Q: What are the starting sequences?

A: The target is bacterial holo-[acyl-carrier-protein] synthase: MLDIEIKGTGIDIIEVSRVNRLIDKYGDDFISKVFTENEWRYCSSKSNPSIHLSLRIAAKEAVAKALGWQKHSIPWKDIEYNVDDEVPKVILNGRLKALAVERGIHKIIVSGTHSKEYAVCNAIAVSK

The binder is a nanobody, numbered sequentially rather than by an antibody scheme: QVQLQESGGGLVQPGGSLRLSCAASGSTFGILVMGWYRQVPGKERELVATIPTSGRTTFADSARGRFTISRGNAKNTVYLQMNNLKPEDTAVYYCWSWKVRGSGDATWGQGTQVTVSS

The two are predicted to dock like this:
């Protein structure tokens, strides 16, 4: 009855040090531009915010790739990486939600991990 | 090199109140988050509250509704107002700050004891 098709995949790896340099240079301006309020509240509550912030960037990059986003800049806040009950979930808004609907994408499955120096996330966009 | 100095801990009866203070000094430019953690003997350090330079404050469930967190006029001082204290709030309370410099290390204070006697 339900026919699930993979519509796209994406993977991204991010150096935590590169994210740290952006935060060091731009501070709250970078934070407010890239992360949703929910993401920032979660990451800033952790004792090592840098690795959690870096994972969100890797997730946003991976999701954008899986959706086939081809413009120069990702609307970063259109992709929210949410961790409830230890299962990561992606919430799409705005232009990326519209793209997902256009492509018949029902769900985006993500898995991410980090070390002290790197964050990596993959994304699988699936249909009905 | 950020230095954090906590004050305001002590002995209080159940139902009472305490106000903890944390002053940051040294290389304080670029601090993005300050807050409080606490540790009960034999347990891991746990979040109590955070206050970022921008955005919403965060509270652990055990603190919501009873505790408030605020910044002082100079913004390098953070206060934790603790009301309606309970014996389970007994812990060492640590001030915490985060700024990014290289590896993104956080800074911890030495801690202040809060004891709520039954």
């Amino acid at each position: 009855m339900l026919d699930i098709e993979i519509k796209g995949t994406g993977i991204d790896i991010i150096e935590v040090s590169r994210v740290n340099r952006l935060i060091d240079k731009y501070g709250d301006d970078f934070i407010s531009k890239v992360f949703t309020e929910n993401e920032w509240r979660y990451c800033s509550s952790k004792s090592n915010p840098s690795i959690h912030l870096s994972l969100r960037i890797a997730a946003k990059e991976a999701v954008a790739k899986a959706l086939g986003w081809q413009k120069h800049s990702i609307p970063w806040k259109d992709i929210e990486y949410n961790v409830d009950d230890e299962v990561p979930k992606v919430i799409l808004n705005g232009r990326l939600k519209a793209l997902a609907v256009e492509r018949g994408i029902h769900k985006i499955i993500v898995s991410g991990t980090h070390s002290k120096e790197y964050a990596v996330c993959n994304a699988i966009a699936v249909s009905k | 090199q950020v230095q954090l100095q906590e004050s305001g801990g002590g002995l209080v009866q159940p139902g009472g109140s305490l106000r903890l203070s944390c002053a940051a000094s040294g290389s304080t430019f670029g601090i993005l988050v300050m807050g409080w953690y606490r540790q009960v003997p034999g347990k891991e350090r746990e979040l109590v509250a955070t206050i970022p330079t921008s955005g919403r404050t965060t509270f652990a469930d055990s603190a919501r509704g009873r505790f408030t967190i605020s910044r002082g006029n100079a913004k390098n001082t953070v206060y934790l107002q603790m009301n309606n204290l309970k014996p389970e709030d007994t812990a060492v309370y640590y001030c915490w700050s985060w700024k990014v410099r290289g590896s993104g290390d956080a800074t911890w204070g030495q801690g202040t004891q809060v004891t709520v006697s039954s």

All structures and effects on binding here are computed, with nothing measured in an assay.

Q: What is the site like?

A: It is mostly helical, with a loop at target residues K46 to N48. It mixes nonpolar side chains (I23, I31, W40, P49, L53) with charged ones (D24, D28, E37, R41). Initially, the nanobody's CDR3 lies against the stretches around N20 and P49, while CDR2 reaches D28, E37 and W40.

Q: The first trial is T50L+A106P. True or false: it would favor binding over the starting design.

A: True, by prediction, and both substitutions are kept. In CDR2, T50 only grazes target S44 and S45, whereas leucine rests against W40. In CDR3, A106 brushes target S47, whereas proline meets P49. Better nonpolar contact may explain the gain, but the binder also shifts position, bringing its L47 onto target R41, so neither substitution can take sole credit.

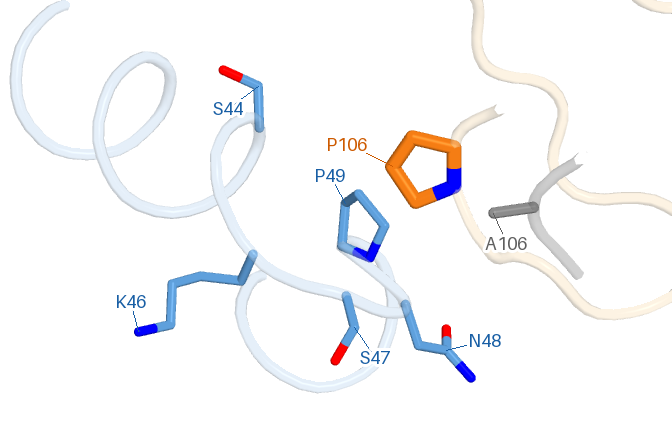
A106P beside target S47 and P49, with the old side chain gray, the new one orange and target residues blue. Dashes in these pictures mark polar contacts in a single prediction; a bond that most other predictions lack is treated as absent in the text.

Q: Would G104K, in CDR3, strengthen the grip?

A: No, the predicted grip is far weaker, and glycine stays. G104 skims target N48 and P49, while lysine lies against N20. The contacts do not explain so large a loss; perhaps the loop needs glycine's flexibility.

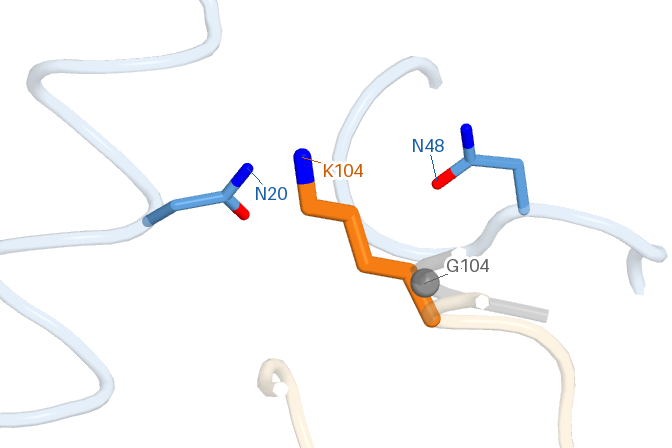
G104K with target N20 and N48.

Q: Where does D105Q, also in CDR3, stand against the best design so far?

A: Ahead in predicted binding, so it is carried forward. Aspartate hydrogen-bonds to the backbone of target N48, while glutamine hardly reaches S47. Elsewhere, though, the binder's framework Y37 picks up hydrogen bonds to the backbone of target S44 and S45, and its T58 settles on W40. Shedding the charge may let the binder seat better.

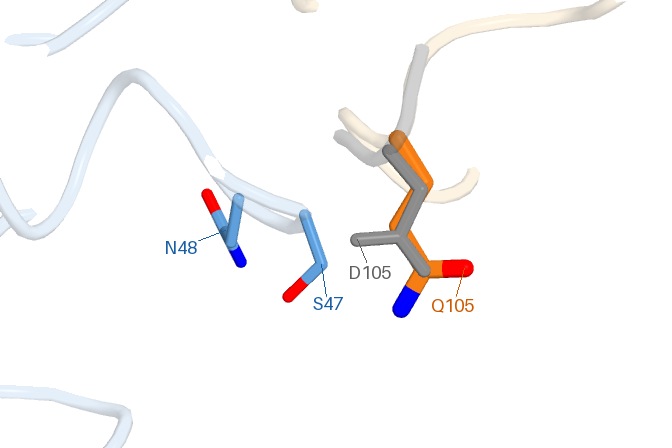
D105Q with target S47 and N48.

Q: Summarise what Q105T does to binding.

A: Predicted binding is essentially unaltered, and glutamine stays. Both side chains only brush target S47, which suggests that either neutral polar residue will serve.

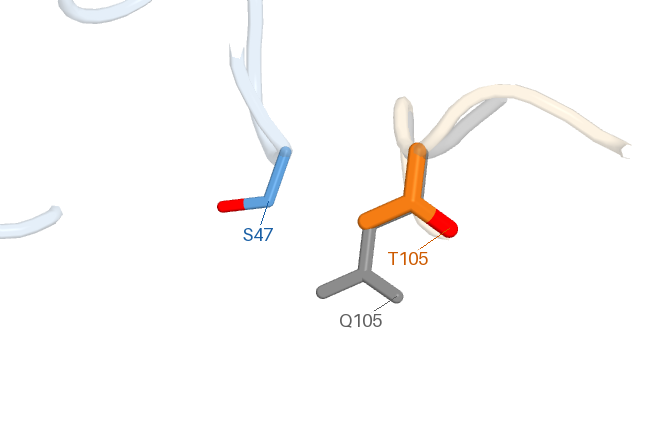
Q105T with target S47.

Q: Would P52F, in CDR2, bind more weakly or more strongly?

A: More strongly, the prediction says, and it joins the best design so far. Proline contacts target D28 alone; phenylalanine also reaches I31 and W40, a nonpolar surface that plausibly suits its large ring. Binder T58 gains a hydrogen bond to W40, although binder R56 loses a salt bridge to target D29.

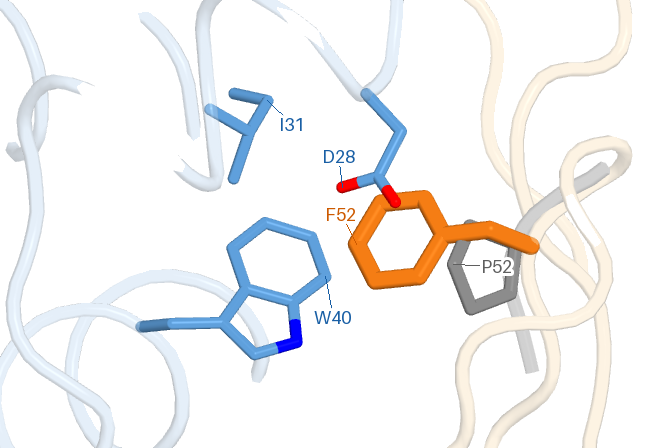
P52F with target D28, I31 and W40.

Q: True or false: W98F, in CDR3, would favor binding over the best design so far.

A: False; it is predicted to disfavor binding, so tryptophan stays. W98 spans target I23, W40, P49, S50 and L53, of which phenylalanine retains only P49. The smaller ring apparently cannot fill this largely hydrophobic patch. The backbone of binder F59 also loses its hydrogen bond to target R41.

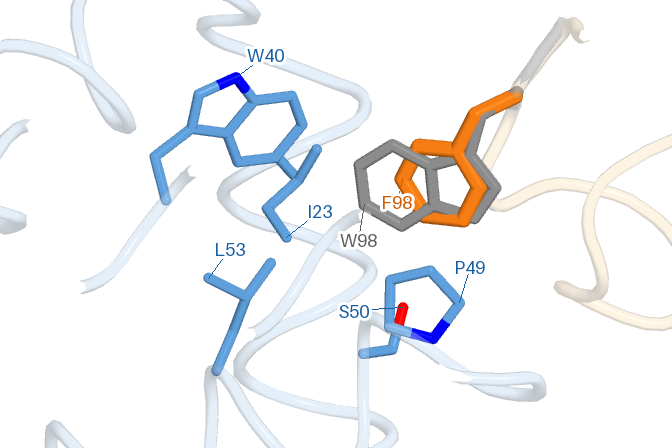
W98F with target I23, W40, P49, S50 and L53.

Q: Would L50T+P106V tighten the hold on the target?

A: No, the modelled hold weakens, and the pair is dropped. Threonine at 50 scarcely reaches target W40, where leucine sits snugly. Valine at 106 keeps proline's contact with P49 and adds a backbone hydrogen bond with S47. Meanwhile binder T58 leaves W40, and F59 loses its bond to target R41. A loosened CDR2 could be responsible, but the substitutions' effects cannot be separated.

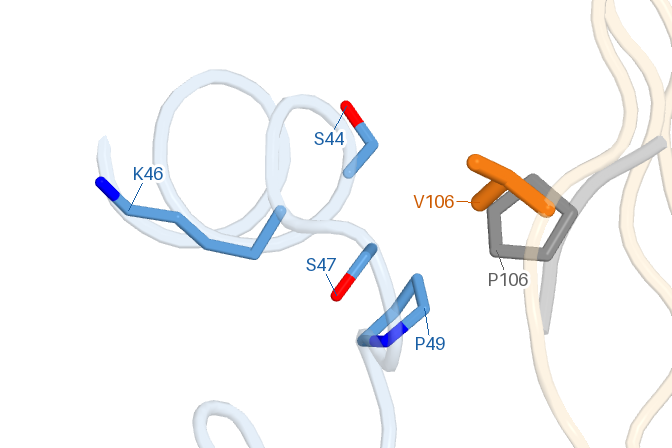
P106V with target S44, K46, S47 and P49.

Q: Where does L32S, in CDR1, stand?

A: Behind the best design so far in predicted binding, so it is not kept. Leucine lies against target G27, while serine makes no lasting contact. Glycine has no side chain, and a long nonpolar residue probably covers the surface it leaves exposed.

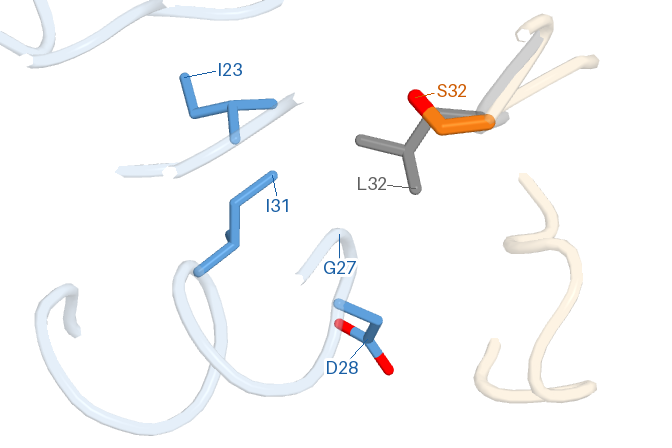
L32S with target I23, G27, D28 and I31.

Q: Sum up the effect of T58L, in CDR2.

A: Binding is computed to be about unchanged, and threonine stays. T58 hydrogen-bonds to target W40 and touches both W40 and R41. Leucine rests on E37 and W40 without that bond, and binder Y37 loses its bonds to target S44 and S45. Extra nonpolar contact may offset these losses.

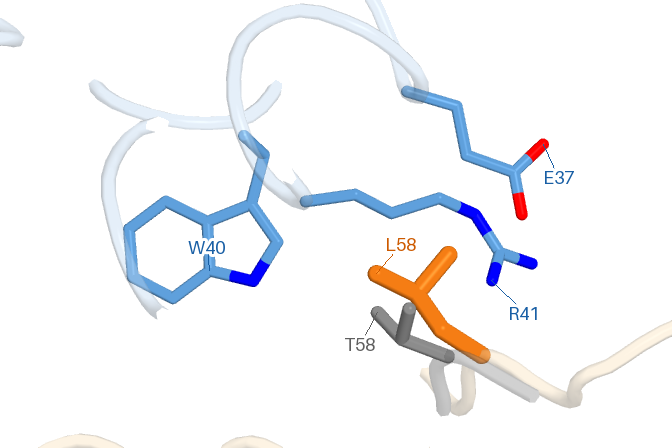
T58L with target E37, W40 and R41.

Q: Would L32P bind more weakly or more strongly?

A: Far more weakly, according to the prediction, so leucine stays. Proline trades firm contact with target G27 for glancing contact with I23, D24 and G27. Binder Y37, S54 and R56 lose contacts too. Like serine, proline lacks reach, and its rigid backbone may also distort CDR1.

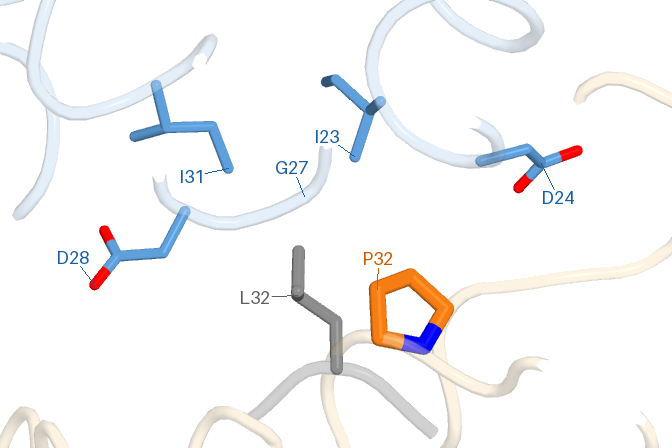
L32P with target I23, D24, G27, D28 and I31.

Q: True or false: L32M would favor binding over the best design so far.

A: False; predicted binding is about the same, and leucine remains. Methionine keeps the contact with target G27 and adds I23. This fits the idea that the position needs a long nonpolar side chain, with some freedom of shape.

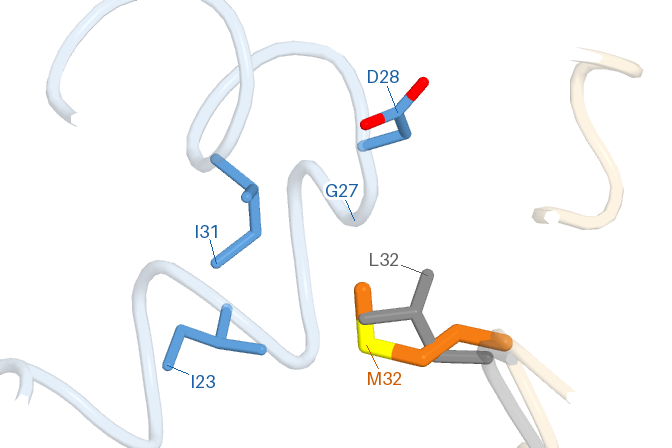
L32M with target I23, G27, D28 and I31.

Q: Would V33I, in CDR1, strengthen the grip?

A: No, it is expected to weaken it greatly, so valine stays. Both residues touch target W40, but with isoleucine, binder T58 loses its hold on W40 and Y37 its bond to the backbone of target S45. The extra carbon may crowd a tight spot and displace its neighbours.

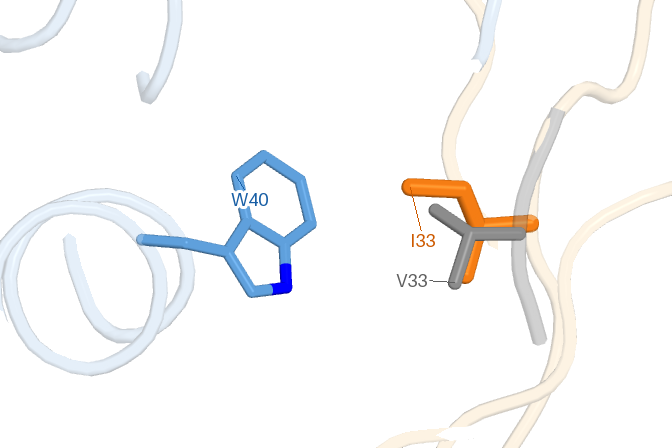
V33I with target W40.

Q: How does R56F, in CDR2, compare with the best design so far?

A: It falls behind in modelled binding and is set aside. Both side chains lie against target D28 and S32, but only arginine forms salt bridges with D28 and E37. This acidic patch seems to want a positive charge as well as bulk.

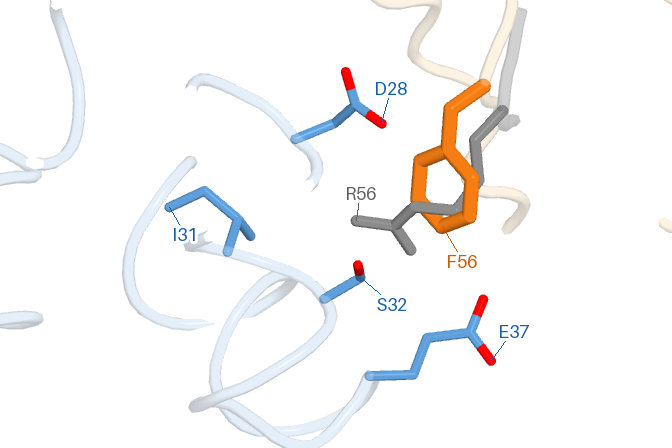
R56F with target D28, I31, S32 and E37.

Q: Summarise the consequence of T58I.

A: Predicted binding is roughly unaltered, and threonine remains. Isoleucine keeps contact with target W40 and R41 and adds E37, but cannot hydrogen-bond to W40. As with leucine, binder Y37 loses its bonds to target S44 and S45, suggesting a similar even trade.

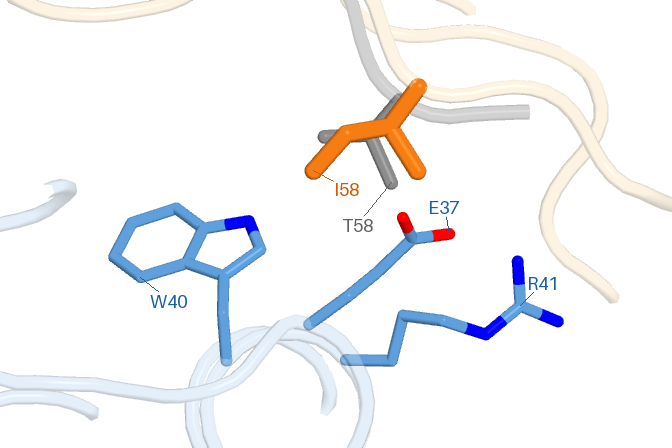
T58I with target E37, W40 and R41.

Q: Would V100N+Q105T, both in CDR3, bind more weakly or more strongly?

A: More weakly, by prediction, so neither is adopted. Valine sits against target N20, I23 and D24. Asparagine still touches N20 and I23 and hydrogen-bonds to N20 and D24, while threonine at 105 bonds to the backbone of S47, a residue glutamine only brushes. However, binder R101 loses its salt bridge to D24, and W98 loses target L53. Q105T alone makes little difference on an earlier design, so V100N is the likelier cause: its new bonds may not repay the cost of shedding water and disturbing its neighbours.

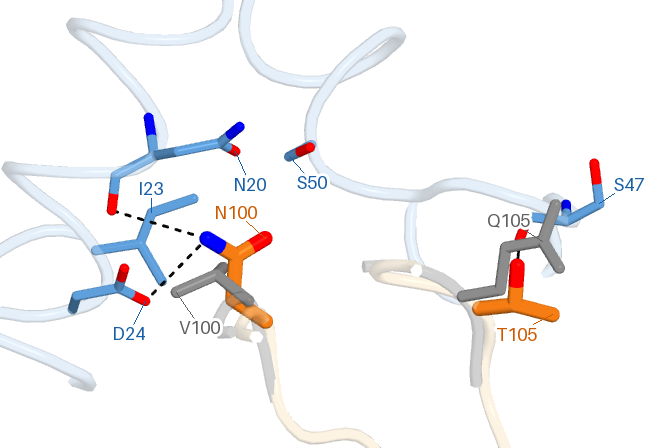
V100N+Q105T with target N20, I23, D24, S47 and S50.

Q: Which design is best overall?

A: T50L+P52F+D105Q+A106P, predicted to bind far better than the start, with a confidently modelled interface: QVQLQESGGGLVQPGGSLRLSCAASGSTFGILVMGWYRQVPGKERELVALIFTSGRTTFADSARGRFTISRGNAKNTVYLQMNNLKPEDTAVYYCWSWKVRGSGQPTWGQGTQVTVSS

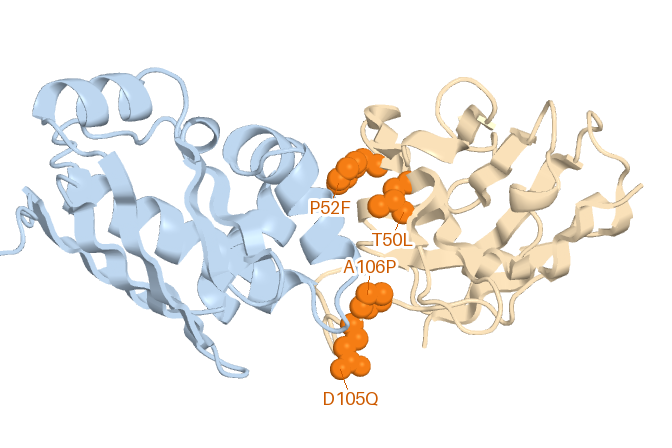
The final complex, with the target pale blue, the binder pale orange and the changed side chains as orange spheres.

Q: What does this target want from a binder?

A: The predictions favor close nonpolar contact around target W40, supplied by the binder's V33, L50, F52 and W98. They favor large aromatics at 52 and 98, a compact valine at 33, and leucine or methionine at 32 over target G27. Valine at 100 appears to suit target I23, and proline at 106 meets P49, though the leucine at 50 and that proline are never assessed separately.

Around this core, the modelled interface pairs opposite charges: binder R56 with target D28 and E37, R101 with D24, and D61 with R41. Binder position 58 accepts threonine, leucine or isoleucine, and 105 glutamine or threonine.

The predictions argue against serine or proline at 32, extra bulk at 33, phenylalanine at 56 or 98, lysine in place of glycine at 104, aspartate at 105 and probably asparagine at 100. They favor preserving the fit of the whole interface over adding a hydrogen bond at one spot.